# A helical minibinder and its interface with a phage protein

The starting design is a 68-residue minibinder with three helices, set against a helical patch on a phage protein from unclassified Caudoviricetes. The target sequence may represent a single domain of that protein.

Target: MTEEFEIQDAACPPRKPIVLNAPASVDKACIAHEEAYKKVFGVVPTGYTYDVDSRMIYVGSDAGVSLKRLKELTRMLNWRA

Starting design: SVSESQREMIYEYYSPGELAELHRDFVDMWIDMNGKSRSQLTDEDRRTIERLFMIMAWGNVEEDMADQ

The two are predicted to dock like this:
Amino acid sequence: MTEEFEIQDAACPPRKPIVLNAPASVDKACIAHEEAYKKVFGVVPTGYTYDVDSRMIYVGSDAGVSLKRLKELTRMLNWRA
Amino acid sequence: SVSESQREMIYEYYSPGELAELHRDFVDMWIDMNGKSRSQLTDEDRRTIERLFMIMAWGNVEEDMADQ
């Protein structure tokens, strides 16, 4: 149905990165964070951005966090869930 | 509770500022989960919080080592 409407080949289904212009490790961490956040709050954050120069990750309107810190926040969310 | 070697690794892994930030967030979470405010924390609560905090901090170290 809608899969035929997608212009991507079947061998590589589309995966939208949650954060643009970021290493795979950062994107993976943002995905994990979004999942944990949703378990606790029932909604997802407004978005994720990455500043390659500072290597900071911005979740919604919050102050930037390092990759290390994002993983910490994710674990704390999972402790709550 | 964490071992002395685990404690040493936590302190090497975290700067004092990072650890303070993590501790504040953990305490806020614990208080919220237990339906209390900071003014309601007993000495027993504080001991429990510190023990659990170190366990959580070790979990972060352990996860990072697994990600290497």
């Amino acid at each position: 149905m809608t899969e035929e409407f997608e212009i991507q080949d079947a061998a590589c289904p589309p995966r939208k990165p949650i954060v643009l212009n970021a290493p795979a490790s950062v994107d993976k961490a943002c995905i994990a964070h979004e999942e944990a956040y949703k378990k606790v709050f029932g909604v997802v954050p407004t978005g994720y951005t990455y500043d390659v120069d500072s290597r900071m990750i911005y979740v919604g309107s919050d102050a930037g966090v390092s990759l290390k810190r994002l993983k910490e926040l994710t674990r704390m969310l999972n402790w709550r869930a | 509770s964490v071992s002395e070697s685990q404690r040493e690794m936590i302190y090497e892994y975290y700067s004092p500022g990072e650890l303070a930030e993590l501790h504040r967030d953990f305490v806020d979470m614990w208080i919220d989960m237990n339906g209390k405010s900071r003014s309601q924390l007993t000495d027993e609560d504080r001991r429990t919080i510190e023990r659990l905090f170190m366990i959580m901090a070790w979990g972060n170290v352990e996860e990072d080592m697994a990600d290497q």

All structures and outcomes here come from computation, and none has been measured.

The target's patch is rich in positive charge. Binder helix 2 runs along it, pairing acidic side chains with the target's Lys68, Arg69 and Arg80, while helix 3 does the same with Lys71 and Arg75. Both helices bring nonpolar residues against the target's Met76 and Trp79. Two binder tyrosines, in helix 1 and the following loop, rest on Lys68.

Each variant is built on the best design so far, called the baseline, and compared with it.

## Helix 2 along the target surface

The first variant has isoleucine in place of Glu18, a helix 2 residue that forms a salt bridge with the target's Lys68. The predicted outcome is a large loss of affinity. No reliable bound arrangement emerges, and Glu18 stays. A hydrocarbon side chain cannot pair with lysine's charge, which may account for the loss.

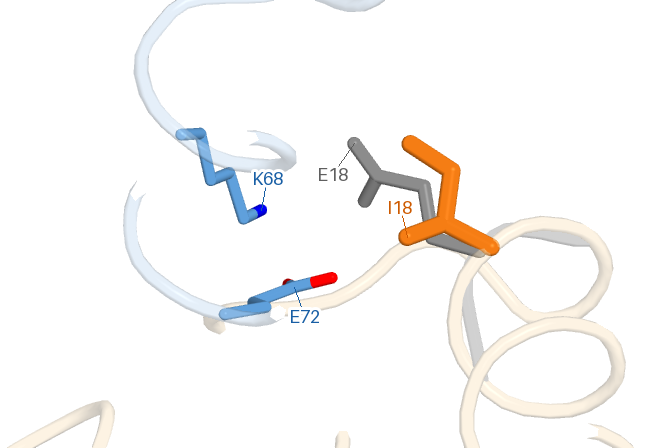
Isoleucine (new, orange) in place of Glu18 (old, gray), laid onto the baseline pose near the target's Lys68 and Glu72 (blue). The close-ups each come from a single predicted structure, whose polar contacts are dashed; the text goes by what most predictions agree on, which may be fewer bonds.

Next comes aspartate in place of Phe26, whose ring lies against the target's Trp79. Under this change, predicted affinity moves sharply downward. The binder can no longer be placed with confidence, plausibly because a small charged group is a poor partner for the broad face of tryptophan.

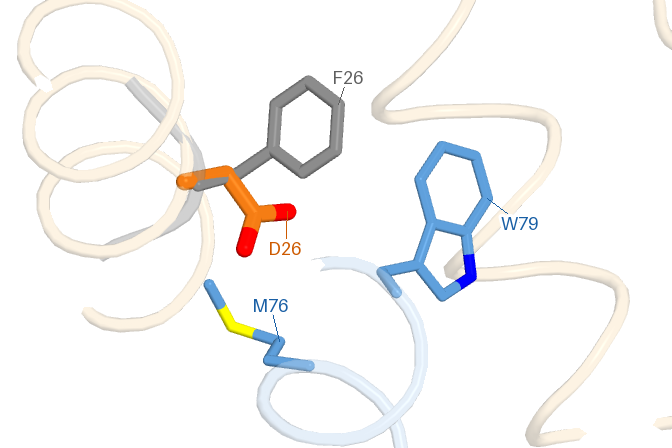
Aspartate in place of Phe26, overlaid on the baseline pose with the target's Met76 and Trp79.

Farther along helix 2, threonine takes the place of Asp32, the salt bridge partner of the target's Arg80. Once threonine is in the sequence, affinity is expected to be much lower. The complex becomes uncertain. The missing charge may contribute, as may threonine's branching near the backbone, which suits helices poorly.

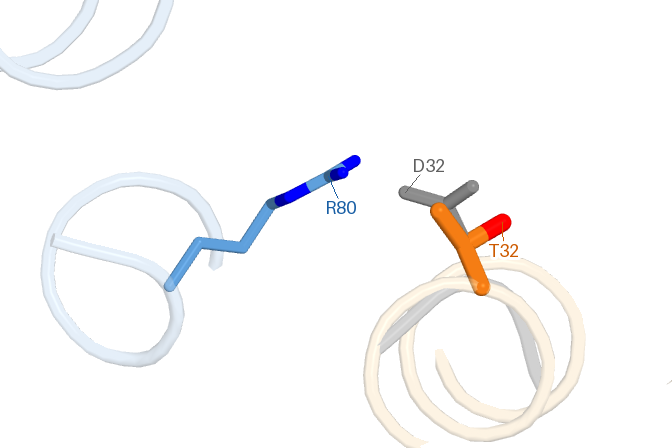
Threonine in place of Asp32, overlaid on the baseline pose beside the target's Arg80.

Another variant has leucine in place of Met33, which also leans on the target's Arg80. The prediction is a large loss of affinity, with no dependable pose, so the starting design remains the baseline. Both side chains are nonpolar, suggesting that methionine's longer, unbranched shape matters here.

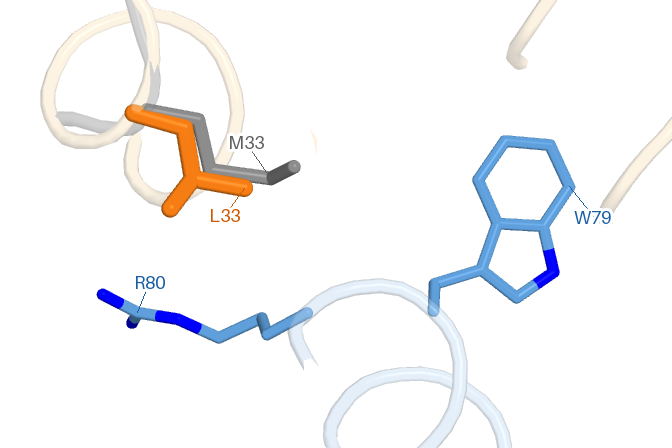
Leucine in place of Met33, overlaid on the baseline pose with the target's Trp79 and Arg80.

## The face shared by helices 2 and 3

Three changes now surround the target's Met76: phenylalanine in place of Asp25, glutamate in place of Met29 and valine in place of Met56. All three original residues touch it. Asp25 also pairs with the target's Arg69, both binder methionines meet Trp79, and Met29 reaches Arg80. Under these changes, modelled affinity falls steeply, and no convincing complex forms. Removing a salt bridge and bringing charge into a nonpolar cluster could both hurt, but their effects cannot be separated.

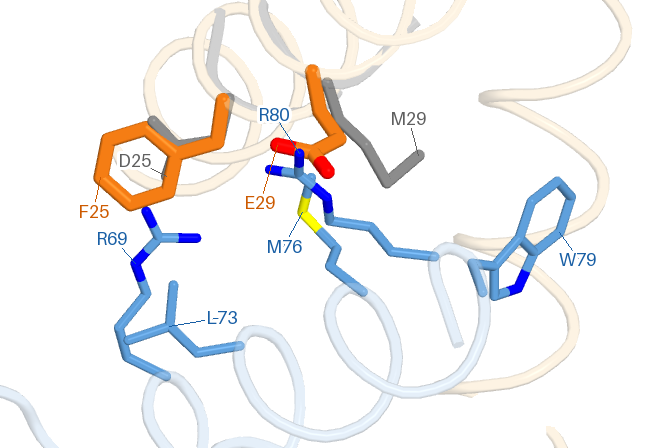
Glutamate in place of Met29 and phenylalanine in place of Asp25, overlaid on the baseline pose near the target's Arg69, Met76, Trp79 and Arg80.

On helix 3, valine takes the place of Asn60, which hydrogen bonds to the target's Arg75. With valine in the sequence, affinity is predicted to be much higher, and this variant becomes the baseline. Val60 nestles against the target's Glu72 and Arg75. Elsewhere, the binder's Met33 gains contact with Trp79, its Met56 meets Arg75, and its Asp64 forms a salt bridge with Lys71. Charged residues have hydrocarbon stems, and covering these with a compact nonpolar group probably helps the whole binder settle.

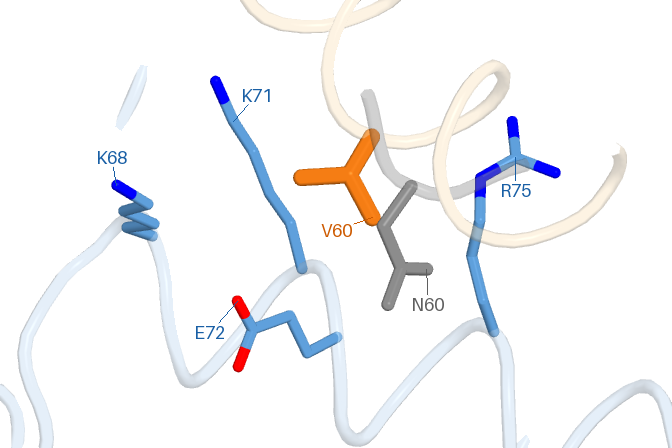
Valine in place of Asn60, among the target's Lys68, Lys71, Glu72 and Arg75.

With Val60 carried forward, a variant has arginine in place of Glu18, asparagine in place of Asp25 and isoleucine in place of Met33. The two acids pair with the target's Lys68 and Arg69, while Met33 spans Trp79 and Arg80. The predicted outcome is a large loss of affinity, leaving the binder's position unresolved. A likely contributor is that two target cations lose their partners, and one now faces a like charge.

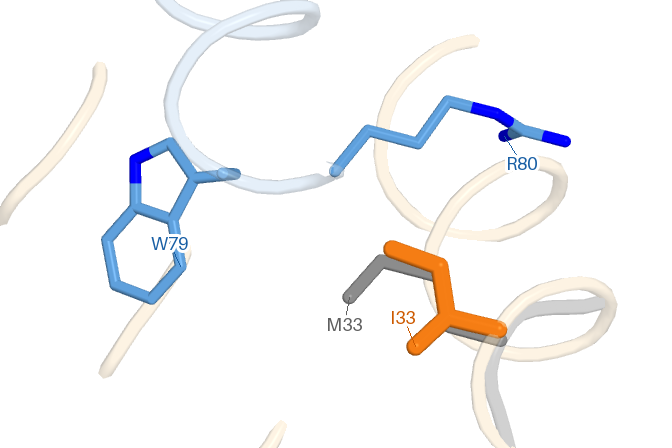
Isoleucine in place of Met33, with the target's Trp79 and Arg80.

A related variant combines glutamine in place of Glu18, isoleucine in place of Met33 and arginine in place of Gly59. The old residues meet the target at Lys68, at Trp79 and Arg80, and faintly at Arg75, respectively. Under this combination, computed affinity moves far downward. Arg59 lies against Arg75, and the binder's Leu22 and Met56 pick up the target's Met76. However, Gln18 only grazes Lys68, and Ile33 retains Trp79 alone. The binder also loses Tyr13's backbone hydrogen bond to Lys68 and the hold of Met29 and Asp32 on Arg80. Loosening at both ends of the patch seems to outweigh the added packing.

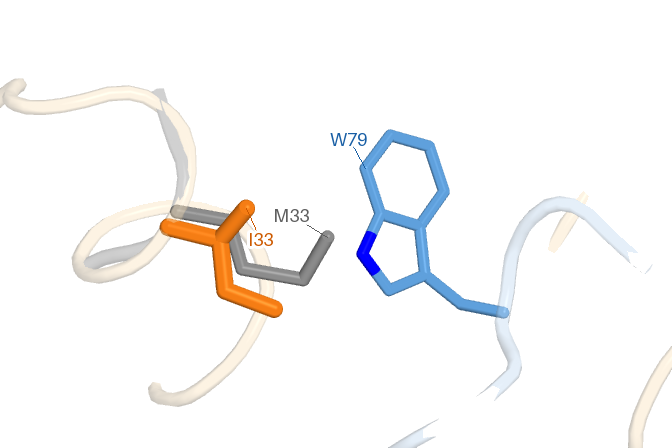
Isoleucine in place of Met33 beside the target's Trp79, with the baseline binder laid onto the new pose.

Now consider leucine in place of Met29, tryptophan in place of Leu52 and serine in place of Asp64. Met29 touches the target's Met76, Trp79 and Arg80, Leu52 touches Trp79, and Asp64 pairs with Lys71. Once these changes are in, expected affinity is essentially unchanged, and the baseline stands. Leu29 and Trp52 keep their predecessors' partners, although Ser64 scarcely reaches Lys71 and the binder's Met56 leaves Trp79. The preserved nonpolar cover may explain the tolerance.

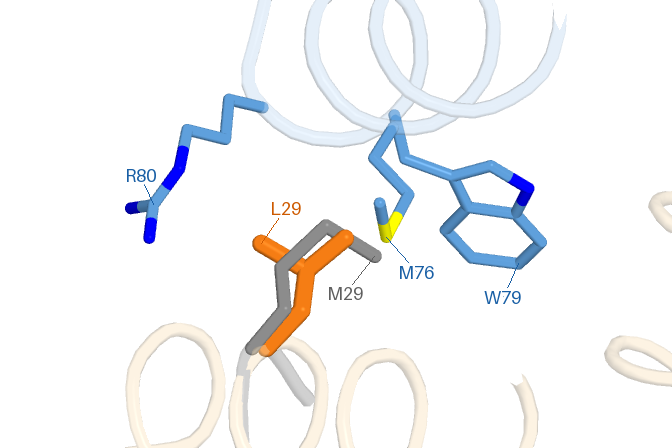
Leucine in place of Met29, with the target's Met76, Trp79 and Arg80.

## Around the target's Lys71, Glu72 and Arg75

The next variant has glutamate in place of Leu22, phenylalanine in place of Glu63 and glutamate in place of Asp64. Leu22 rests on the target's Glu72, Glu63 touches Lys71 and pairs with Arg75, and Asp64 pairs with Lys71. The prediction is little change in affinity, and the variant is not kept. The binder sits differently, with neither Glu22 nor Phe63 in lasting contact. Glu64 takes over the Arg75 salt bridge and meets Lys71 through packing and a backbone hydrogen bond, so one acid may be compensating for another.

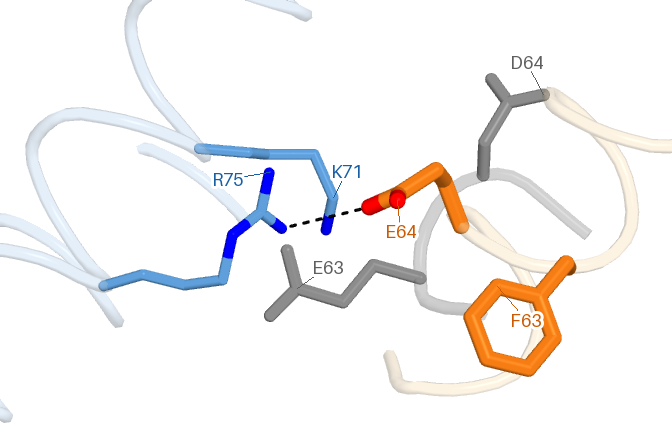
Glutamate in place of Asp64 and phenylalanine in place of Glu63, with the target's Lys71 and Arg75.

Methionine in place of Tyr13, arginine in place of Tyr14 and valine in place of Glu63 come together next. Both tyrosines lie on the target's Lys68, Tyr14 also hydrogen bonds to Glu72, and Glu63 engages Lys71 and Arg75. Under these changes, predicted affinity drops sharply, and no trustworthy pose remains. Loss of the aromatic rings, loss of the acid or extra positive charge near Lys68 could each be responsible.

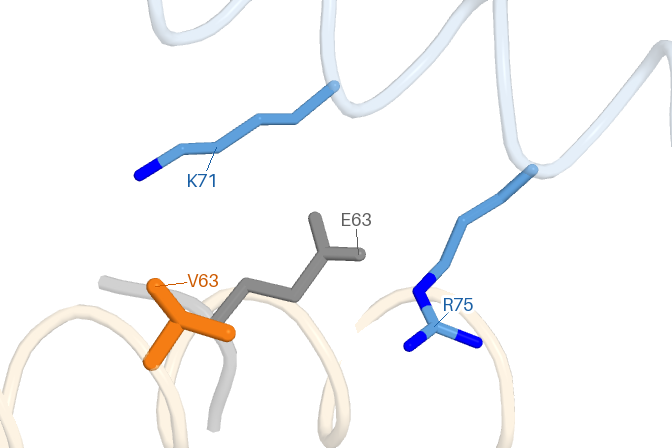
Valine in place of Glu63, overlaid on the baseline pose with the target's Lys71 and Arg75.

## The target's Trp79 and the interface rim

One variant brings arginine in place of Glu21, asparagine in place of Leu52 and isoleucine in place of Met56. Glu21, initially paired with the target's Arg69, has no stable partner in the current baseline. Leu52 and Met56 both touch Trp79, and Met56 also touches Arg75. Once the three are in the sequence, affinity is predicted to be higher, and all pass into the baseline.

Asn52 keeps the packing against Trp79 and adds a hydrogen bond to it, while Ile56 retains both partners. Arg21 lies against Arg69 despite their like charges, and the binder's Asp32 loses its salt bridge to Arg80. Tryptophan has a polar ring NH as well as a nonpolar face, so a better match around it is plausible, though no single change can be credited.

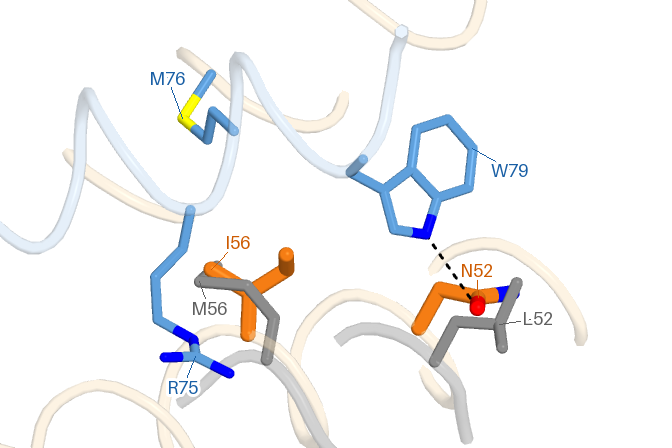
Isoleucine in place of Met56 and asparagine in place of Leu52, with the target's Arg75, Met76 and Trp79.

Glutamate in place of Thr48 alters a helix 3 position with no persistent target contact. The predicted outcome is no appreciable change in affinity, and Thr48 stays. Glu48 finds no partner either, presumably because it lies too far from the target.

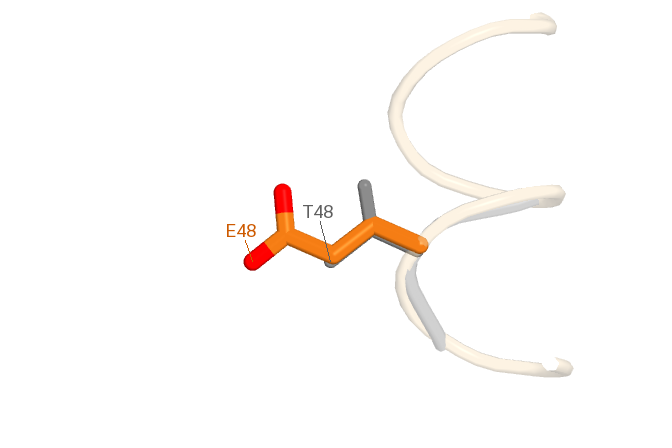
Glutamate in place of Thr48, with no target residue near enough to draw.

The following variant has arginine in place of Glu8, methionine in place of Ile56 and alanine in place of Asp64. Glu8, in helix 1, has no regular partner, Ile56 touches the target's Arg75 and Trp79, and Asp64 pairs with Lys71. Under this set, modelled affinity moves far downward. Met56 contacts Arg75, Met76 and Trp79, and the binder's Ile55 gains Trp79, but neither Arg8 nor Ala64 engages the target. The binder's Val60 and Glu63 lose their packing against Lys71, and its Asp67 leaves the target's Ser25. The end of helix 3 appears to loosen, although the earlier tolerated variant containing Ser64 argues against blaming the lost acid alone.

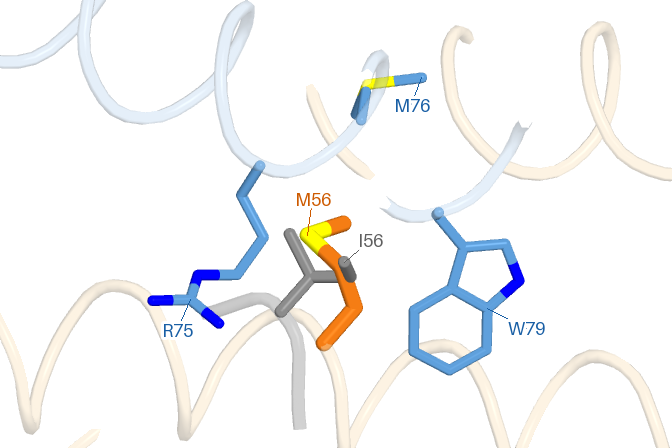
Methionine in place of Ile56, with the target's Arg75, Met76 and Trp79.

## Beside the target's Lys68 and Arg69

Aspartate in place of Tyr13 changes a residue that lies along the target's Lys68 and shares a backbone hydrogen bond with it. With aspartate in the sequence, affinity is expected to be much lower, and the binder has no well-defined placement. Although an acid could attract lysine, this position apparently depends on a ring covering the lysine's stem.

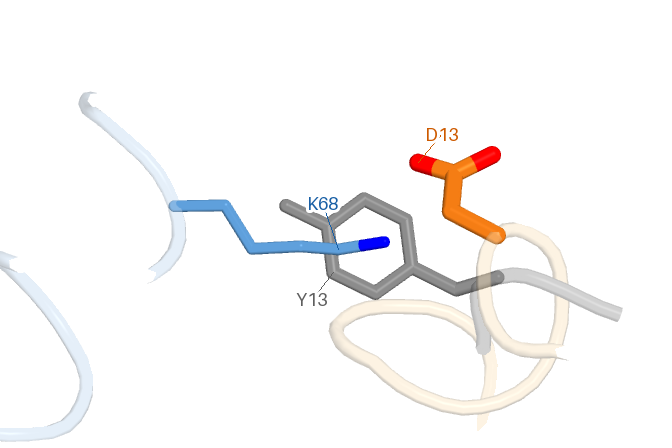
Aspartate in place of Tyr13, overlaid on the baseline pose beside the target's Lys68.

Phenylalanine in place of Arg21 removes a positive side chain that rests on the target's Arg69. The prediction is about the same affinity, so Arg21 remains. Phe21 lies against Arg69 too, suggesting that the like charges carry little net cost.

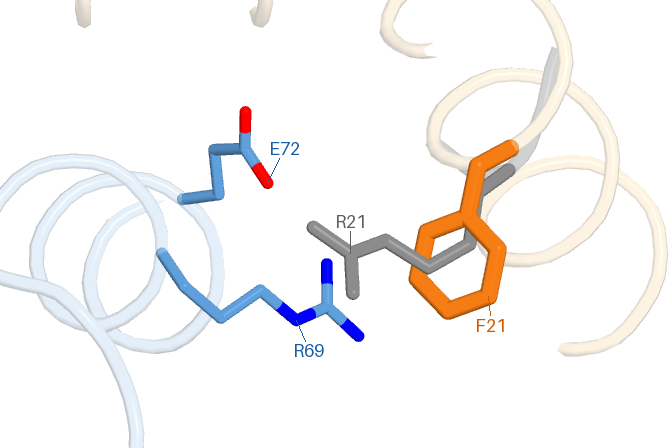
Phenylalanine in place of Arg21, with the target's Arg69 and Glu72.

Another combination has arginine in place of Tyr14, glutamine in place of Arg21 and methionine in place of Ile56. Tyr14 contacts the target's Lys68 and Glu72, Arg21 contacts Arg69, and Ile56 contacts Arg75 and Trp79. Under these changes, computed affinity falls steeply, with no credible complex to inspect. Both variants containing Arg14 fare badly, but so do both that restore Met56, so the cause remains open.

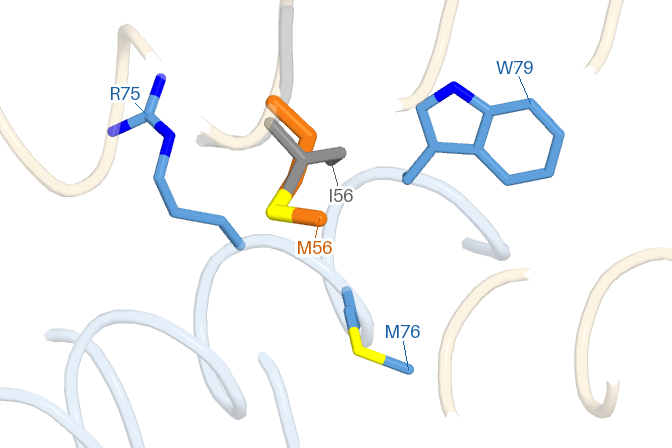
Methionine in place of Ile56, overlaid on the baseline pose with the target's Arg75, Met76 and Trp79.

## What the target wants from a binder

The best design carries Arg21, Asn52, Ile56 and Val60. Its interface is confidently modelled, and its predicted affinity is far above that of the starting design.

Final design: SVSESQREMIYEYYSPGELARLHRDFVDMWIDMNGKSRSQLTDEDRRTIERNFMIIAWGVVEEDMADQ

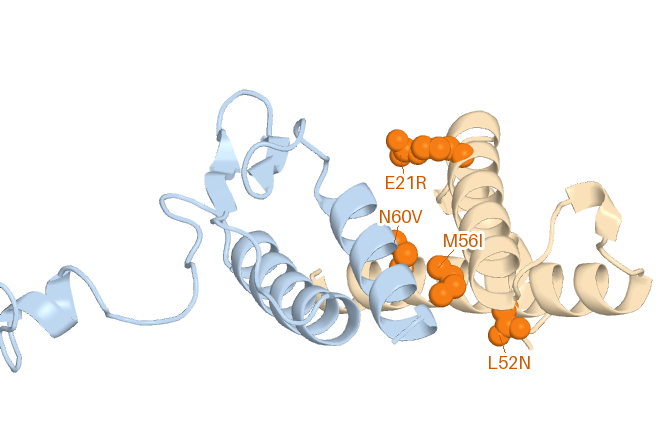
The final complex, with the target in pale blue, the binder in pale orange and side chains that differ from the start as orange spheres.

The predictions favor a mostly nonpolar core around the target's Met76 and Trp79, supplied by the binder's Phe26, Met29, Trp30, Met33 and Ile56, with Asn52 offering a hydrogen bond. They also favor covering the stems of charged target residues, with Tyr13 and Tyr14 at Lys68 and a compact Val60 at Lys71 and Glu72. Binder acids complete the interface: Glu18 meets Lys68, Asp25 meets Arg69, Glu63 meets Arg75, and Asp64 and Asp67 meet Lys71, with Asp67 also reaching Lys28.

The predictions disfavor aspartate at the binder's aromatic positions 13 and 26, removal of the acid at 18, a branched side chain at 33, and threonine at 32, even though the final design does without that position's salt bridge. Positions 21 and 48 appear to allow more freedom.